User: What surface of Neisseria single-stranded DNA-binding protein does this nanobody cover?

Target: MPYLNRIEVMGNLGKDPELRYLANQTPVTTISLAYTEKWRDKATNEPRERIEWFTVVLYGKQAETVCRYMKKGDCLWVAGKMQSRRYGHHGVEKTVYEIIAGEMQIIHTKQQGETAAGLDYL

Starting nanobody: EVQLVESGGGLVQPGRSLTLSCAASGFTFRFSIMGWYRQAPGKQRELVALIDNGDADYADSVKGRFTISRDNAKNSIYLQMNSLRPEDTALYYCAKMLPPGDATEDDYAEYWGQGTQVTVSS

In silico complex, binder last:
Amino acid sequence: MPYLNRIEVMGNLGKDPELRYLANQTPVTTISLAYTEKWRDKATNEPRERIEWFTVVLYGKQAETVCRYMKKGDCLWVAGKMQSRRYGHHGVEKTVYEIIAGEMQIIHTKQQGETAAGLDYL
Amino acid sequence: EVQLVESGGGLVQPGRSLTLSCAASGFTFRFSIMGWYRQAPGKQRELVALIDNGDADYADSVKGRFTISRDNAKNSIYLQMNSLRPEDTALYYCAKMLPPGDATEDDYAEYWGQGTQVTVSS
């Protein structure tokens, strides 16, 4: 049977990524990407802005690359699948949504805004 | 270092209200899932309310009476407790929750506060 589950987001990291390891030693990182949307309100003709936060999980080499090269505020493009899970215990639970990254591309880092690789502009 | 400092507990009569506060530091607050736990004498600690990006859930025993909220500008969460009952008597803890990918059945909170005592007695 045909199926499709694909999401693409380009946004800015909300915090420095931290590298973790699963029990089987697979590298993993969970990041928050800020997507900023701008439009004009049809009823009031005023400019509007909204920030949408996406939780993105990266595994393996992608996790290592993001953690090695990116910092808060840097821009990342990701594509993958949207996944839901139940989070909580003791009868208190929420459905949480995560993008499981399949593809990624570093779009901009603060270090690239200056001349030399390896300099810390942050 | 992560710090969570609860306040606002006290002795109140049944039917009255209290607001608990938790001031947080040492982490990027706005991207954290936060919770309130309580531990009554002789009982296990239980999760009573959970909040992520402004979306909340509650234990059945407190639904409709308690409201969790957060103020990202002040790095704080709150628990508004209305219509208090003697069975709400407990030490109330603020918690920084583990990310969904890291949480297990027995390990949902990463850091705890010292707790604030709420006693509901006539």

Advisor: It covers the strands and connecting loop around target Y87, H89 and K94, and reaches across to target R20 and a patch around W53. Numbering runs sequentially along each chain, not by an antibody scheme. All structures here are modeled, and every effect on binding is predicted rather than measured.

User: Take the best design so far as the reference for each trial, with every mutation in the binder. What does D to Q at position 52 do? In CDR2, D52 rests against target K94 and forms a salt bridge with it.

Advisor: It ranks about level, so the reference stays. Q52 still touches target K94 and hydrogen-bonds to it, which may compensate for the salt bridge. Binder R30 loses contact with target W53.

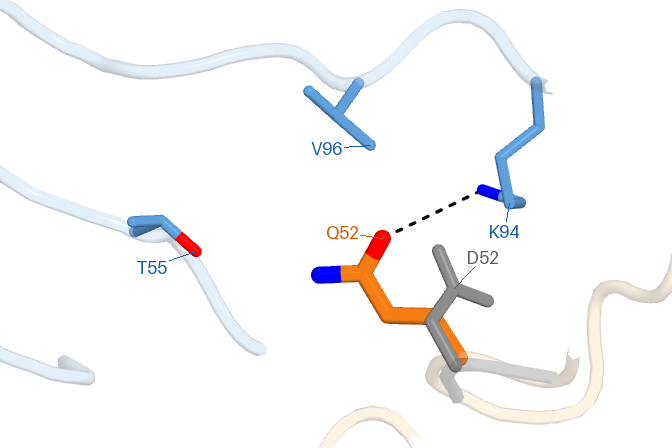
D to Q at position 52 near target K94, with the old side chain gray, the new one orange and target residues blue. Only one of the repeated predictions is pictured each time, with dashes for its possible hydrogen bonds; only those that persist from model to model count as bonds in the text.

User: What about P to N at position 100? This CDR3 proline sits against target R85, Y87 and V96, and its backbone hydrogen-bonds to R85.

Advisor: The variant ranks far worse and cannot be placed reliably on the target. Proline probably supplies both a nonpolar surface and a loop constraint that asparagine lacks.

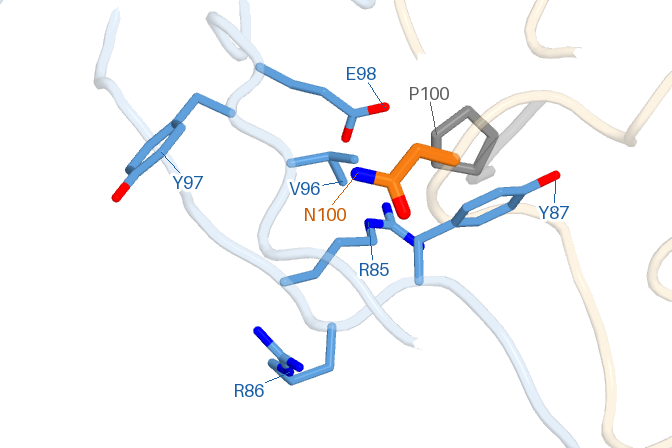
P to N at position 100, laid onto the earlier design's pose, near target R85, Y87 and V96.

User: In CDR1, F31 lies against target G14, S32 and W53. How does F to V at position 31 fare?

Advisor: It comes out behind in the prediction. Its placement is uncertain, but valine may be too short to cover the patch that the ring spans.

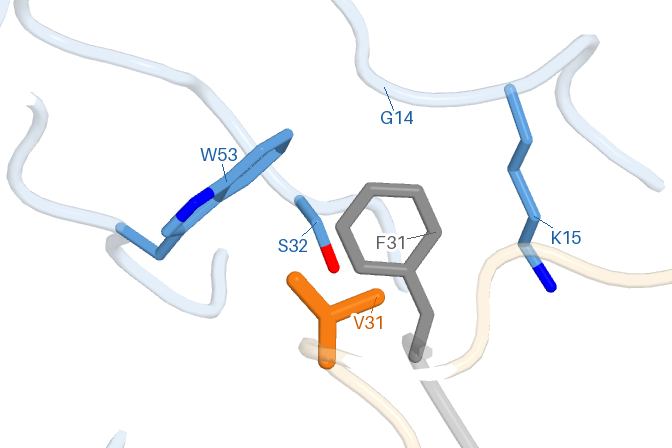
F to V at position 31, with target G14, K15, S32 and W53.

User: And Y to D at position 108? This CDR3 tyrosine contacts target Y87, G88 and H89 and hydrogen-bonds to the G88 backbone.

Advisor: That ranks worse, with no dependable model of the complex. A short, charged aspartate probably cannot replace a broad ring lying along the target loop.

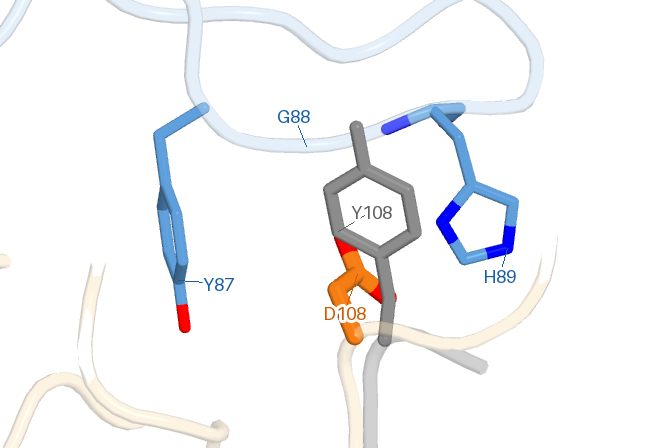
Y to D at position 108, beside target Y87, G88 and H89.

User: G101 in CDR3 only grazes target R85 and E98. What happens with G to L at position 101?

Advisor: Leucine ranks worse, and its contacts are unresolved. The loop may need glycine's small size or its freedom to adopt unusual backbone angles.

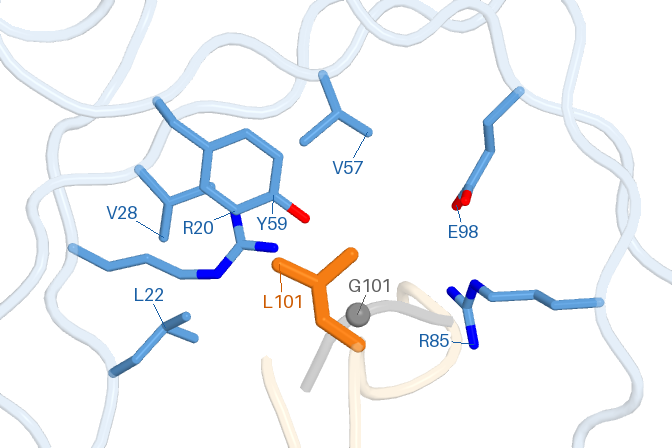
G to L at position 101, with target V28, V57, R85 and E98.

User: How about L to F at position 50, where the CDR2 leucine touches target Y87 and K94?

Advisor: The mutation falls behind the reference, which is still the starting design. No clear binding arrangement emerges, though the larger, stiffer ring might crowd this spot.

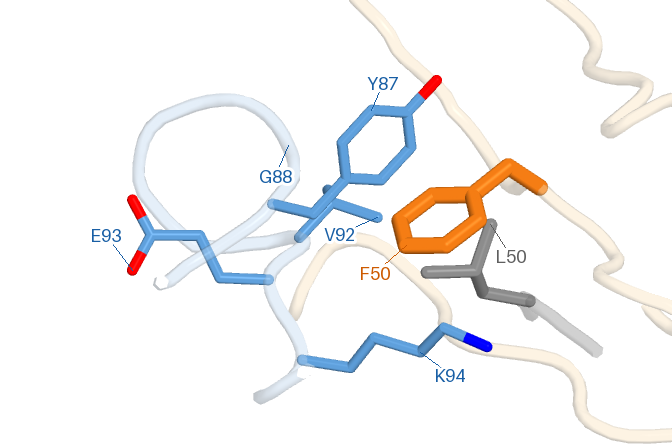
L to F at position 50, near target Y87, V92 and K94.

User: D102 in CDR3 contacts target R20 and makes a salt bridge with it. What does D to E at position 102 do?

Advisor: It ranks far better and becomes the reference. E102 keeps those interactions, touches target V28, and hydrogen-bonds to both the backbone and side chain of target T30. The extra methylene probably lets the same charge reach more partners.

Elsewhere, binder P99 meets target T30, and binder R30 leaves target W53. Like charges also draw close: binder K96 to target R20, and binder E110 to target E18.

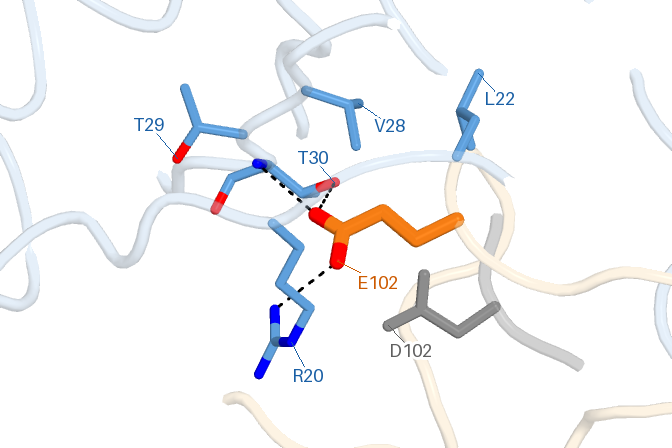
D to E at position 102, with target R20, V28 and T30.

User: What about P to V at position 100? In this reference, the proline touches target Y87 and V96, with its backbone bonded to target R85.

Advisor: Valine comes out behind. It contacts target R85 and V96, but the hydrogen bond and the Y87 contact are gone. Together with asparagine's result, this suggests that proline's shape matters beyond being nonpolar.

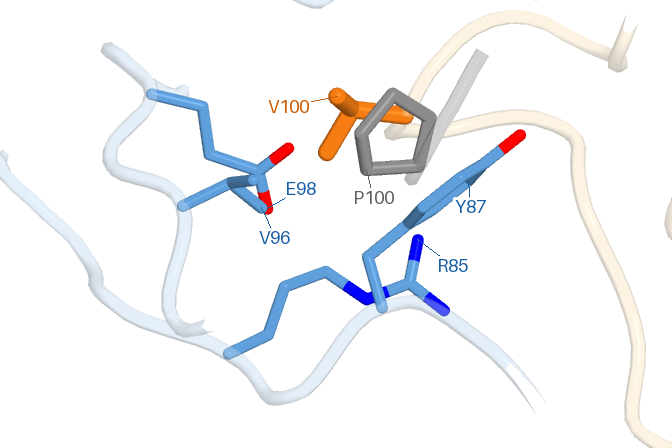
P to V at position 100, beside target R85, Y87 and V96.

User: L98 in CDR3 hydrogen-bonds through its backbone to target Y87. How does L to K at position 98 compare?

Advisor: The ranking is essentially unchanged, and leucine stays. K98 preserves the bond, plausibly because it involves the main chain. Binder M97 gains contact with target Y87 as binder A103 loses it, binder P100 meets target E98, and binder E110 parts from target E18.

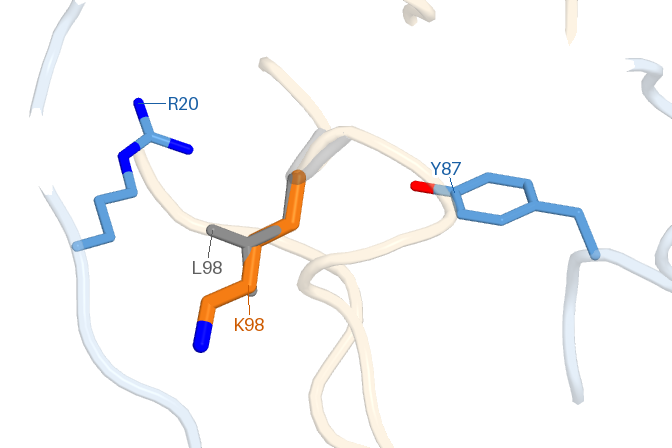
L to K at position 98, with target R20 and Y87.

User: Binder F31 now touches target G14, K15, S32 and W53. What follows from F to Y at position 31?

Advisor: The design ranks far worse. Y31 retains target G14 and W53 but loses K15 and S32. The added hydroxyl may be hard to accommodate, shifting the ring.

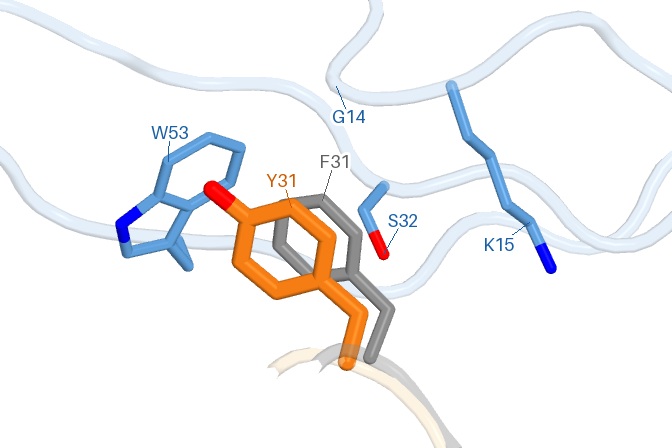
F to Y at position 31, near target G14, K15, S32 and W53.

User: And F to W at position 31, replacing the same phenylalanine on that patch?

Advisor: Tryptophan ranks worse. It keeps phenylalanine's contacts and adds a hydrogen bond to the backbone of target G14, so the contacts do not explain the result. Fitting the bigger ring may carry a cost.

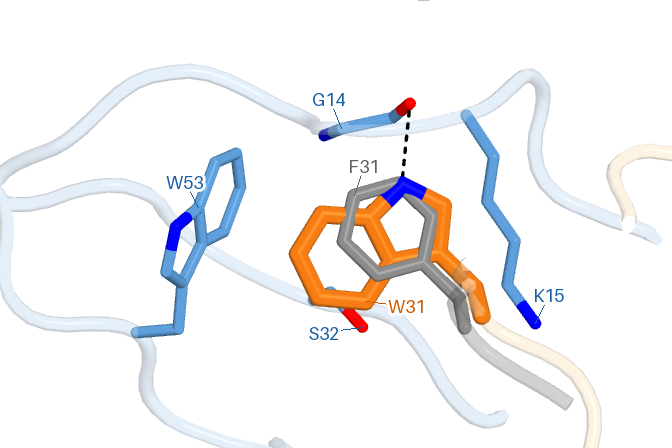
F to W at position 31, with target G14, K15, S32 and W53.

User: What if that ring gives way to an acid, with F to E at position 31?

Advisor: This comes out far behind, and the model cannot settle on a placement. A carboxylate is probably costly to strip of water and a poor substitute for a ring against target W53.

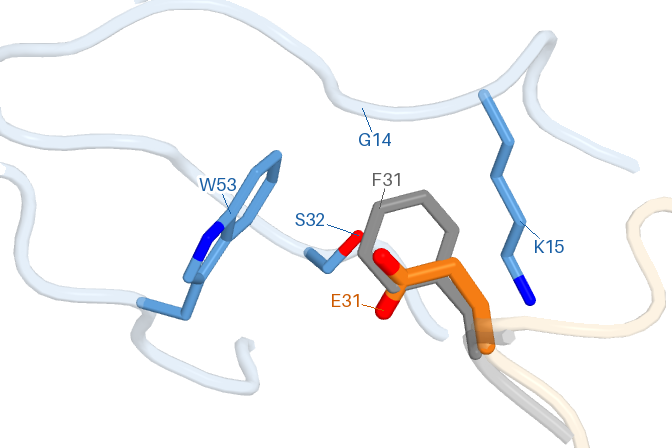
F to E at position 31, beside target G14, K15, S32 and W53.

User: How does F to I at position 31 do on the same patch?

Advisor: It ranks far worse. I31 touches only target W53, and binder T28 loses target K15. Meanwhile binder L50 gains target V92, and binder K96 separates from target R20. Hydrophobicity alone seems insufficient, and the substitutions here point to phenylalanine's particular size and flat, nonpolar shape.

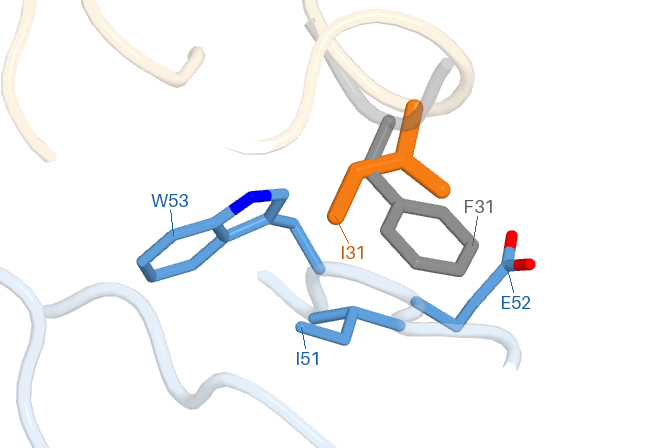
F to I at position 31, with the old binder laid onto the new pose, near target I51, E52 and W53.

User: What about L to A at position 98, where the leucine's backbone bonds to target Y87?

Advisor: Alanine comes out behind. The bond persists, binder M97 and P100 gain contact with target Y87 and E98 respectively, and binder E110 parts from target E18. None of that explains the drop. Since lysine is tolerated, a longer side chain may help support CDR3.

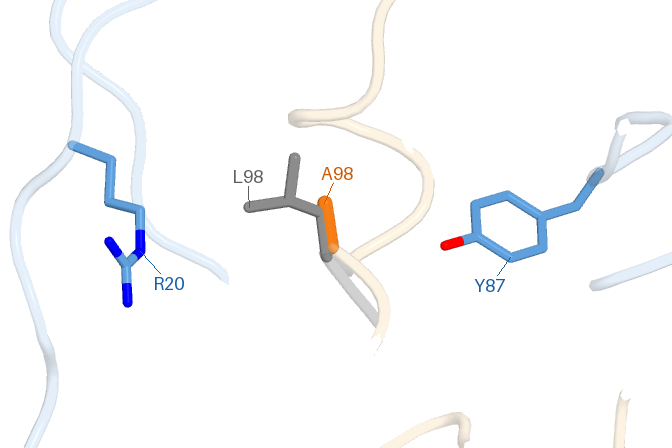
L to A at position 98, with target R20 and Y87.

User: D57 in CDR2 lies against target V92 and E93 and hydrogen-bonds to the E93 backbone. What does D to A at position 57 do?

Advisor: It ranks better and is carried into the reference. A57 only brushes those residues, while binder L50 gains contact with target V92. Removing a negative charge beside target E93 may be worth more than the lost hydrogen bond.

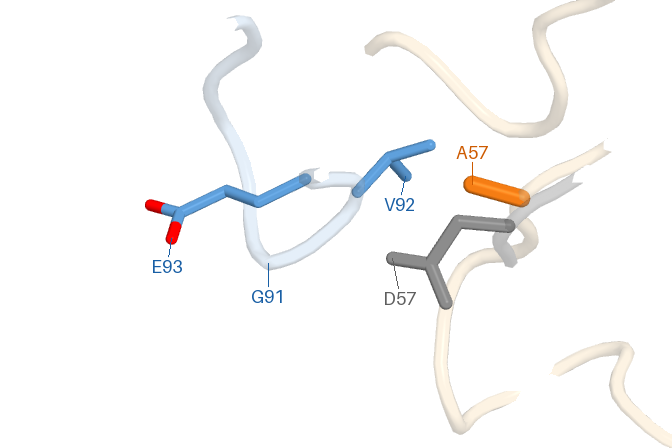
D to A at position 57, beside target V92 and E93.

User: And T to E at position 28? This CDR1 threonine touches target K15.

Advisor: The two designs rank about equally, so threonine remains. E28 keeps the contact and adds a salt bridge with target K72. The cost of desolvating and ordering those flexible side chains may cancel the attraction.

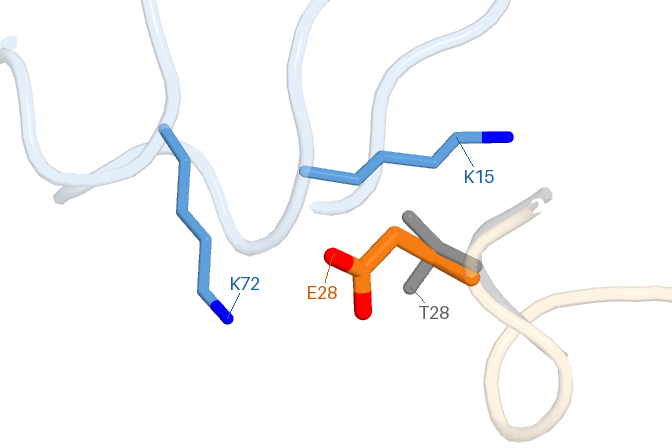
T to E at position 28, with target K15 and K72.

User: D55 in CDR2 rests against target K94 in a salt bridge. How does D to G at position 55 fare?

Advisor: Glycine comes out ahead, giving a new reference. G55 hardly reaches target K94, so direct contacts do not account for the gain. Binder D52 already pairs with that lysine, so a second acid may be dispensable, and glycine may ease the CDR2 turn.

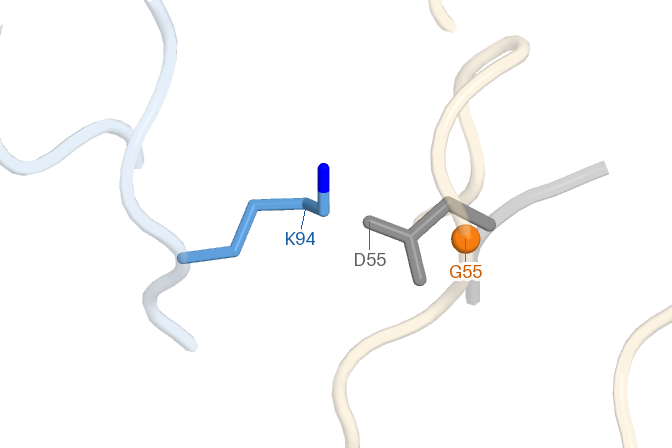
D to G at position 55, near target K94.

User: What about G to Y at position 101? The glycine's backbone now hydrogen-bonds to target E98.

Advisor: It ranks worse. Y101 touches target V28 and V57 and hydrogen-bonds to target T30, but the E98 bond disappears. Binder P99 loses target T30, and binder E102 loses its contact with target V28 and its bond to the T30 backbone. Tyrosine seems to displace its neighbors, and leucine's result also fits a cost for bulk here.

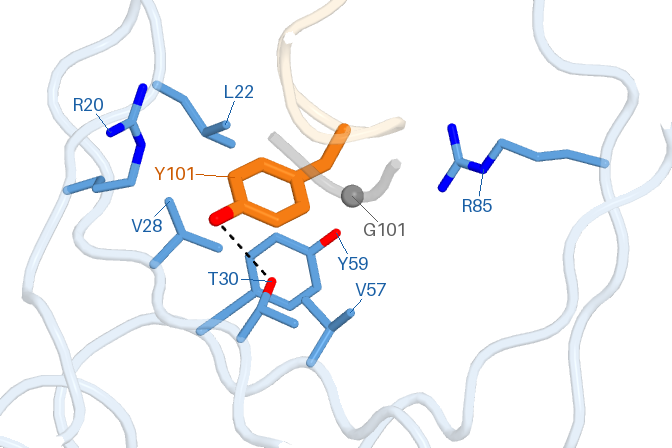
G to Y at position 101, with target V28, T30 and V57.

User: Which design ranks best overall?

Advisor: The one combining D to E at position 102, D to A at position 57 and D to G at position 55. It ranks far better than the start, and its interface is predicted with confidence.

Final nanobody: EVQLVESGGGLVQPGRSLTLSCAASGFTFRFSIMGWYRQAPGKQRELVALIDNGGAAYADSVKGRFTISRDNAKNSIYLQMNSLRPEDTALYYCAKMLPPGEATEDDYAEYWGQGTQVTVSS

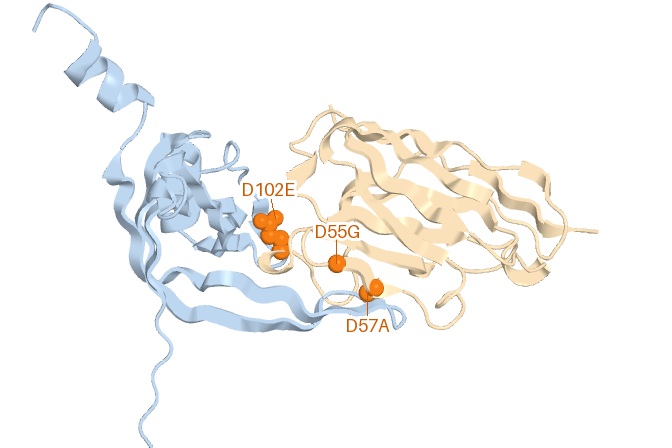
The whole final complex, with the target pale blue, the binder pale orange and side chains that differ from the start as orange spheres.

User: What does this target want from a binder?

Advisor: The predictions favor phenylalanine at binder position 31 against the target W53 patch, and glutamate at binder position 102, long enough to join target R20 and T30. In CDR3 they also favor proline at 100 against target Y87 and V96, glycine at 101, a long side chain at 98, and tyrosine at 108 along target Y87 to H89. Binder framework residues Y37 and L47 also meet target H89, though no trial tests them.

In CDR2, the preference is for leucine at 50, aspartate or glutamine at 52 to partner target K94, and small, uncharged residues at 55 and 57. The predictions argue against replacing binder F31, P100 or Y108, adding bulk at 50 or 101, and shortening 98 to alanine. An extra hydrogen bond or salt bridge does not by itself improve predicted binding, so each is best weighed against the fit of its neighbors.